# Designing a nanobody against a PqqD family protein

A tryptophan sits on a β-strand of this target, between a tyrosine and a histidine, offering a broad aromatic surface beside a pair of helices. The target is a PqqD family protein from Nocardiopsaceae, and the binder is a nanobody.

Target sequence: MVKLKSTVKISANEEGALLLDTKRGTYWHLNAVGIRLAEALDVERSVDELVLTVTTDFDVPPDVARRDVRKLLRDMKKARLVEGRIA

Starting nanobody: QVQLQESGGGLVQAGGSLRLSCAAAGRTSSINAVGWFRQAPGKEREFVGTMSWGDGSTYYADSVKGRFIISRDNAKNTVYLQMNSLKPEDTAVYYCAAAEPAGLYMFRFPYWGQGTQVTVSS

Predicted complex (target, then binder):
Amino acid sequence: MVKLKSTVKISANEEGALLLDTKRGTYWHLNAVGIRLAEALDVERSVDELVLTVTTDFDVPPDVARRDVRKLLRDMKKARLVEGRIA
Amino acid sequence: QVQLQESGGGLVQAGGSLRLSCAAAGRTSSINAVGWFRQAPGKEREFVGTMSWGDGSTYYADSVKGRFIISRDNAKNTVYLQMNSLKPEDTAVYYCAAAEPAGLYMFRFPYWGQGTQVTVSS
Repeated sequence: MVKLKSTVKISANEEGALLLDTKRGTYWHLNAVGIRLAEALDVERSVDELVLTVTTDFDVPPDVARRDVRKLLRDMKKARLVEGRIA
Repeated sequence: QVQLQESGGGLVQAGGSLRLSCAAAGRTSSINAVGWFRQAPGKEREFVGTMSWGDGSTYYADSVKGRFIISRDNAKNTVYLQMNSLKPEDTAVYYCAAAEPAGLYMFRFPYWGQGTQVTVSS
């Protein structure tokens, strides 16, 4: 289960999103897939839930979606934007 | 490294227009996007808009959408923020920032200008 840290704010609309890490004062820009996943991470989510989000909202094969979701979550964890365990 | 310098700020009456410039120097080939941000006195810095370097697509905060336009001049490594229909609440120090990749779907903004003051009088 993974979730955005409470110190991370989303500035999002239908065109795109940025994440603000209020603890460190850093900004992160996301592409369309990243935006959808960051919006979903305002609560705890499993990898399976996030894969379903990607396959539902984008025309992406499930195996590609799983690989990309896991990669994004690892990148976000490396950037200290999320908390929890990636399964 | 990338160095950014804003210019074009000033005093303008409500309803007026102003164009900010952001000149980029250094290793500009690594830039993936340029963003505009602003900070009013006593408030947190807020996002204004970004432009992707690759396809030129733009994304704006709701508060400025339809009024502000980002464009660029690739020959001069310069990004512009055209601000129309200005309101007193647009008063802030405006910053440009450059993004570089930080993962598969993520970009961070490590490079920032020093800011230019925009003041909109009522």

Nothing here is measured in a lab: the structures and the effect of every mutation are computed. Numbering runs sequentially along each chain, with no antibody scheme.

That tryptophan is the target's W28. The nanobody's CDR3 runs along its strand and reaches the helices, while CDR2 rests on the target's S11 to A17 stretch. Mutations are always in the nanobody, and each design is compared with the template, the best design so far.

## Design 1: N32→D and W53→L

N32→D with W53→L leaves predicted affinity about the same. Neither position, in CDR1 and CDR2 respectively, touches the target steadily before or after. The template stays.

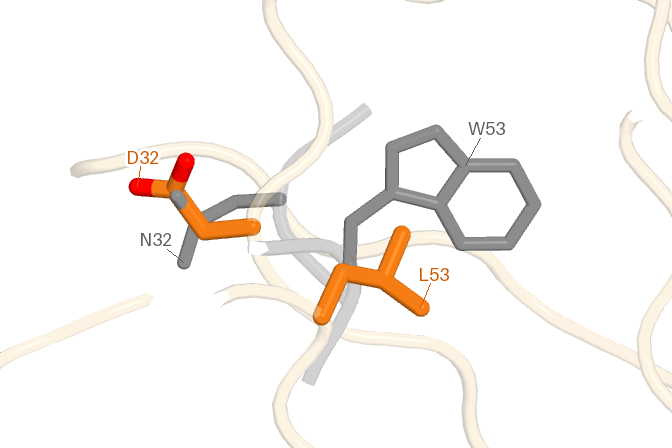
N32→D and W53→L, with old side chains gray and new ones orange; target residues, blue in these close-ups, are too distant to appear. Each close-up shows one of several predicted models, with close polar atoms joined by dashes; the text counts only contacts that most of the models share.

## Design 2: Y105→F and F107→H

The predicted effect of Y105→F with F107→H is negative. In the template's CDR3, Y105 lies against the target's N31, V33, G34 and L72 and hydrogen-bonds to D68, while F107 rests on H29. The mutant cannot be placed reliably, so the missing hydroxyl and the smaller, more polar histidine both remain suspects.

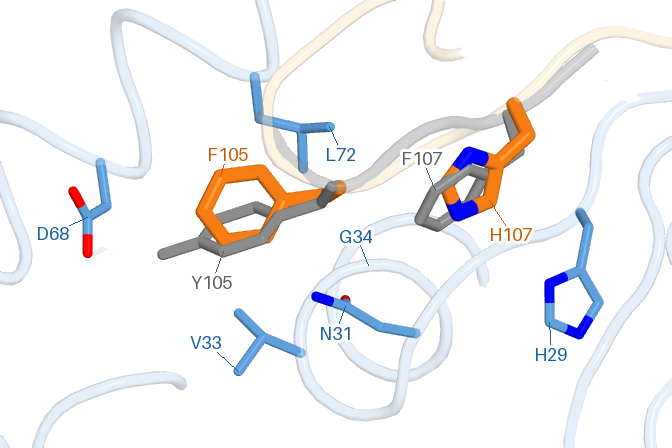
Y105→F and F107→H with target H29, N31, D68 and L72.

## Design 3: Y59→N and M106→I

Combining Y59→N and M106→I lowers predicted affinity. Y59 normally covers the target's N13 and E15 to A17, and M106 nestles among W28, L30, L72 and M76. No dependable complex emerges. Asparagine may cover too little, or branched isoleucine may fit the hydrophobic pocket poorly.

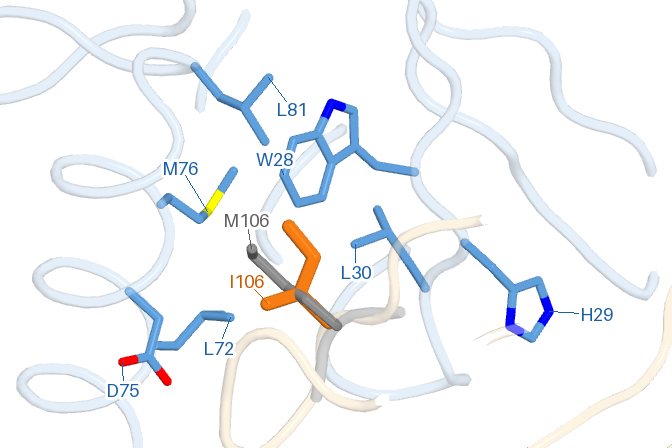
M106→I with target W28, L30, L72 and M76.

## Design 4: A33→I and F107→Y

With A33→I and F107→Y, the design scores far above the template. A33 had no steady contact, but isoleucine reaches the target's H29. Y107 keeps phenylalanine's contact and backbone hydrogen bond with that histidine. Fuller burial of H29 is a plausible explanation, though neither mutation is tested alone. Both enter the template.

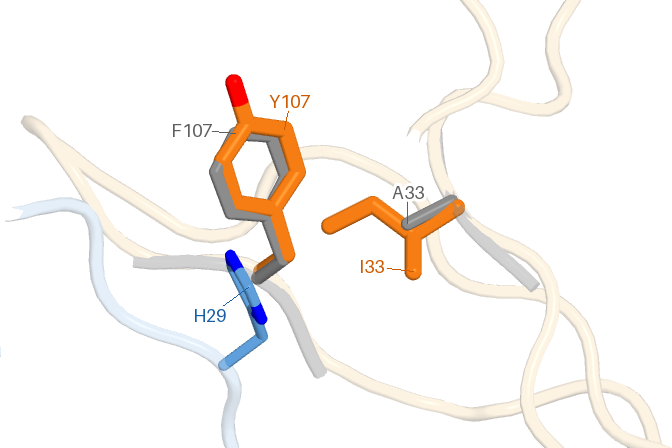
A33→I and F107→Y around target H29.

## Design 5: Y59→A and G103→A

Y59→A plus G103→A has a strongly negative predicted effect. Alanine removes the ring at 59 and its hydrogen bonds to the target's S11 and G16 backbone. G103 only grazes target D75, but replacing a glycine could strain CDR3. The resulting complex is too uncertain to interpret.

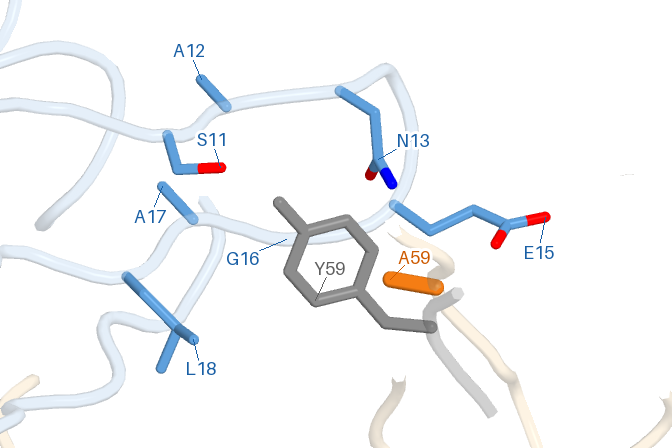
Y59→A with target S11, N13, G16 and A17.

## Design 6: Y59→Q and L104→M

Predicted affinity is much lower with Y59→Q and L104→M. Glutamine merely brushes the surface tyrosine covered, and nearby Y60 and D62 lose hydrogen bonds to the target's E15 and N13. M104 keeps leucine's contacts with target K71 and D75 but loses D68. Y107 also slips off H29, suggesting a broadly loosened interface.

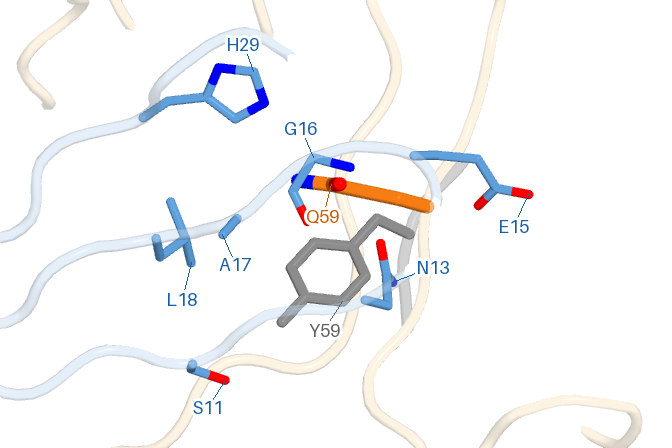
Y59→Q with target N13, E15, G16 and A17.

## Design 7: Y105→L and R108→D

Y105→L paired with R108→D scores far below the template. Leucine cannot hydrogen-bond to the target's D68, and aspartate lacks the long side chain that arginine lays against W28. Either could matter, as the prediction settles on no clear arrangement.

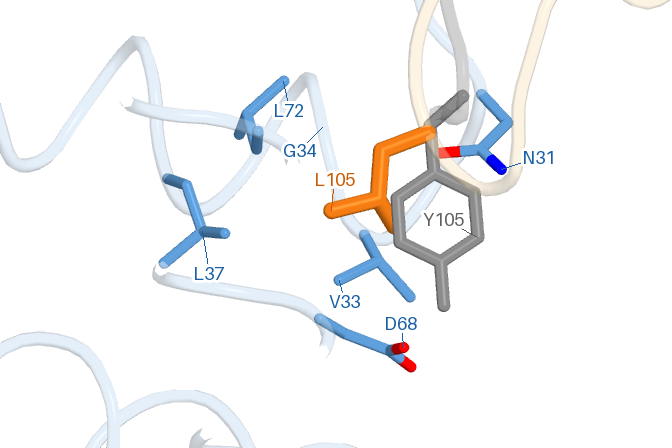
Y105→L with target N31, V33, D68 and L72.

## Design 8: T58→Y and Y59→F

For T58→Y with Y59→F, the predicted effect is positive. Y58 only grazes the target's E15, as threonine did. F59 gives up tyrosine's hydrogen bonds but keeps its packing and adds target L18, suggesting that the ring matters more than the hydroxyl. This becomes the template.

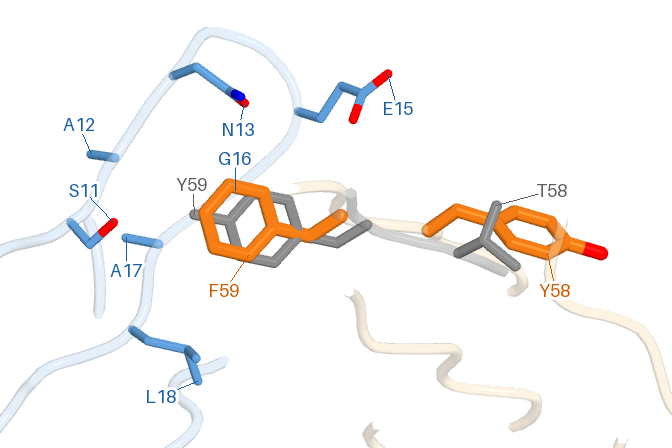
T58→Y and Y59→F with target N13, E15 and L18.

## Design 9: F59→Y and M106→L

F59→Y and M106→L together score level with the template. The restored hydroxyl hydrogen-bonds to the target's S11 and A12. Leucine occupies methionine's pocket, trading target L72 for L81. Both look like tolerated substitutions, but neither is carried forward.

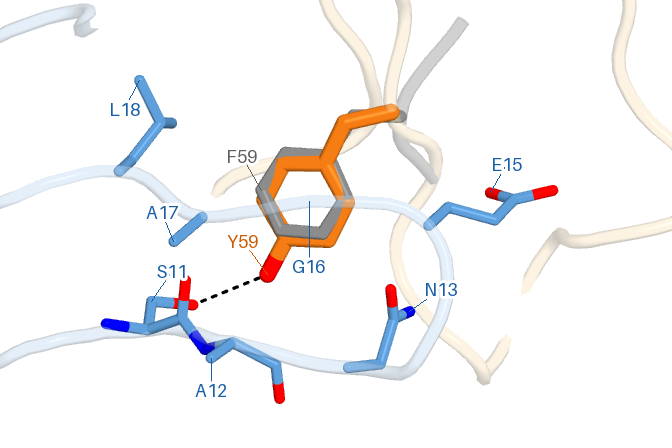
F59→Y with target S11, A12 and L18.

## Design 10: L104→F and Y105→W

The predicted effect of L104→F with Y105→W is neutral. F104 adds contact with the target's L72. W105 loses G34 and the hydrogen bond to D68 but keeps the backbone bond to N31. The helices seem to accept larger rings, perhaps with gains offsetting losses. The template is unchanged.

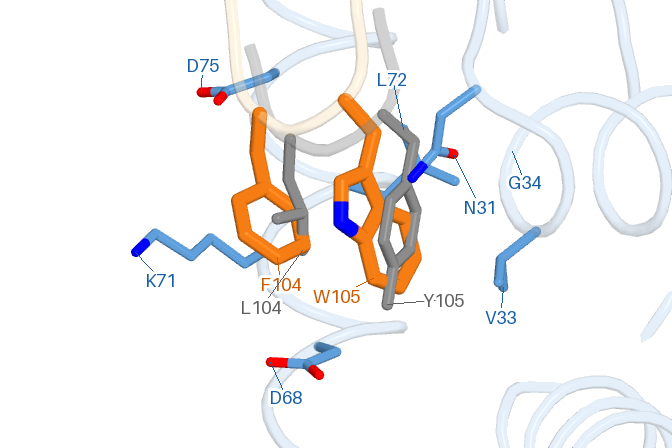
L104→F and Y105→W with target N31, D68, K71 and L72.

## Design 11: Y105→L and R108→G

Y105→L with R108→G gives lower predicted affinity. Of tyrosine's partners on the target, leucine retains only L72, and glycine hardly reaches W28. M106 picks up target L81, apparently too little to compensate.

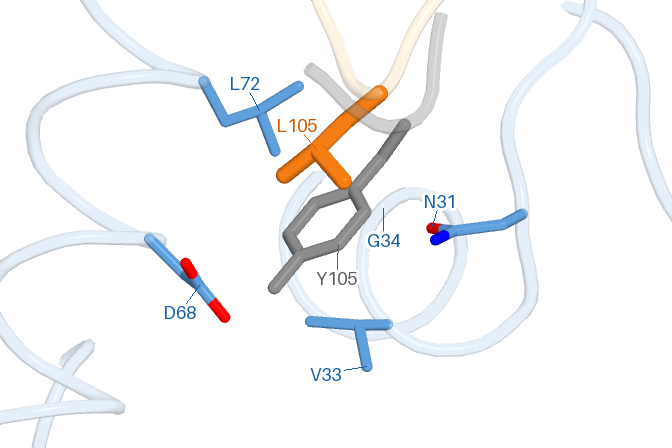
Y105→L with target N31, V33, G34, D68 and L72.

## Design 12: F59→Y and P110→A

Predicted affinity is higher with F59→Y and P110→A. Y59 shifts from the target's E15 and A17 toward S11 and A12. Position 110 makes no steady contact either way, but neighboring F109 gains a backbone hydrogen bond to target Y27 and packing against W28. Removing proline may free CDR3 to pair with the strand, a reading consistent with F59→Y bringing no gain alongside M106→L. The template takes both mutations.

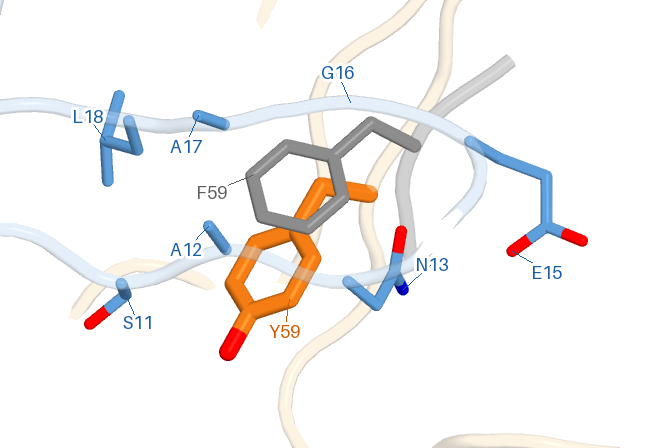
F59→Y with target S11, A12, N13 and L18.

## Design 13: Y59→S and M106→R

Y59→S combined with M106→R scores well below the template, by a large margin. Serine removes the ring, and arginine brings a charge to the pocket lined by the target's W28, L72 and M76. With no trustworthy model of the complex, both explanations remain inferences.

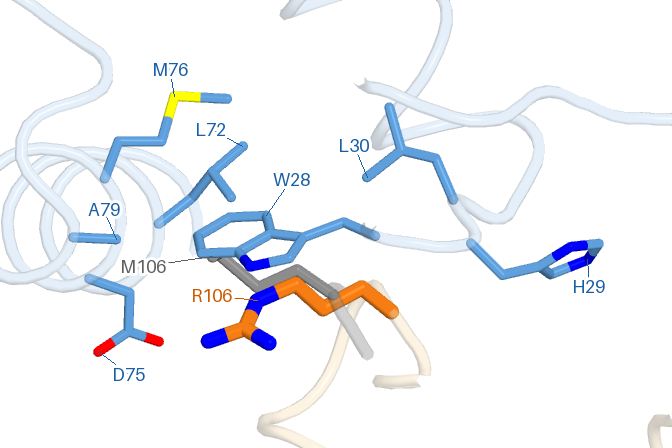
M106→R with target W28, L72, D75 and M76.

## Design 14: Y107→E and R108→E

Y107→E and R108→E have a negative predicted effect. E107 keeps the backbone hydrogen bond to the target's H29 but no longer packs against it, while E108 still touches W28. Y59 shifts toward target E15, and Y105 loses G34. The missing ring or the added negative charge could be responsible.

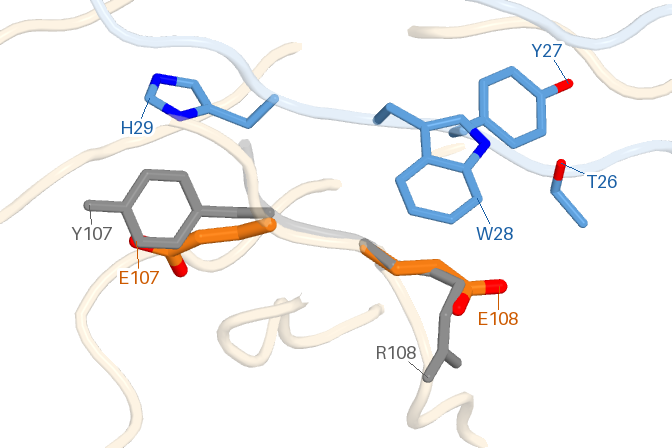
Y107→E and R108→E with target Y27, W28 and H29.

## Design 15: Y105→K and F109→N

With Y105→K and F109→N, predicted affinity is far lower, and the nanobody's position becomes uncertain. Lysine might pair with the target's D68, but it has no flat face to lay on the helices. Asparagine is probably too small and polar to replace F109 against target L18, Y27, W28 and H29.

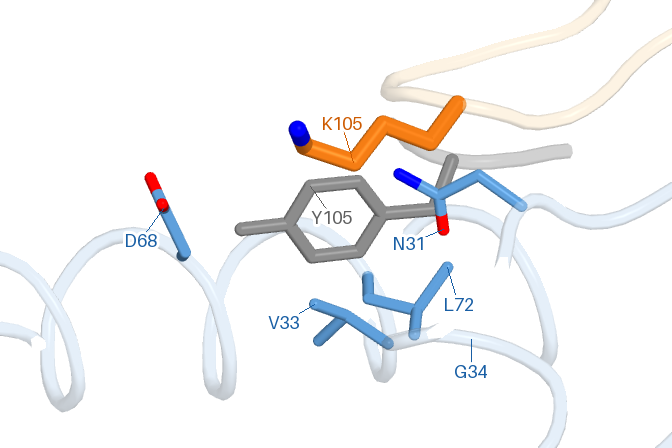
Y105→K with target N31, V33, D68 and L72.

## Design 16: Y58→T and M106→S

The predicted effect of Y58→T with M106→S is sharply negative. Threonine only skims the target's E15, which Y58 now packs against in the template. Serine loses methionine's contacts with target L72, D75 and M76, and neighboring L104 loses its backbone bond to D75. An emptied pocket plausibly contributes.

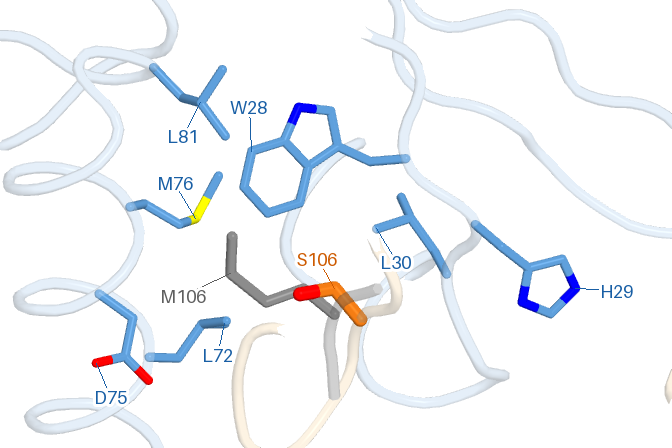
M106→S with target W28, L72, D75 and M76.

## What this target wants from a binder

Design 12 is the best overall. It carries A33→I, T58→Y, F107→Y and P110→A, and scores far above the starting nanobody, with a confidently modelled interface.

Final nanobody: QVQLQESGGGLVQAGGSLRLSCAAAGRTSSINIVGWFRQAPGKEREFVGTMSWGDGSYYYADSVKGRFIISRDNAKNTVYLQMNSLKPEDTAVYYCAAAEPAGLYMYRFAYWGQGTQVTVSS

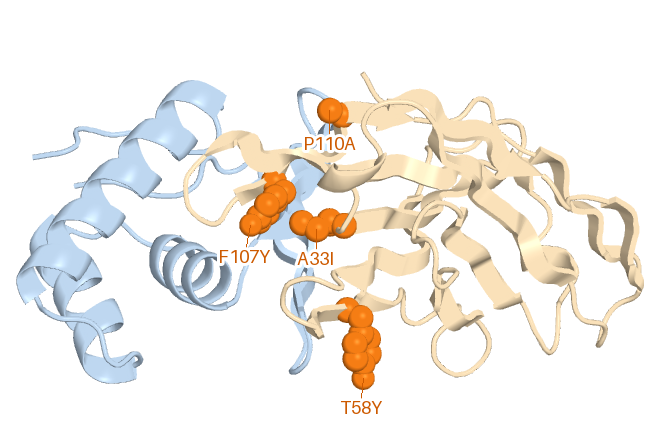
The final complex, with the target pale blue, the nanobody pale orange and side chains that differ from the start as orange spheres.

Because mutations come in pairs, individual preferences are inferred. The predictions favor a CDR3 whose backbone pairs with the target's Y27, H29 and N31, with alanine rather than proline at nanobody position 110. They favor aromatic rings at 107 and 109, isoleucine at 33 against target H29, and arginine at 108 beside target W28.

Against the helices, the predictions favor leucine or phenylalanine at nanobody position 104, tyrosine or tryptophan at 105, and methionine or leucine in the pocket at 106. In CDR2, they favor tyrosine at 58 and either tyrosine or phenylalanine at 59.

The substitutions to avoid are those found in lower-scoring designs: nonaromatic residues at 59 or 105, serine or arginine at 106, acidic residues at 107 or 108, and a small polar residue at 109.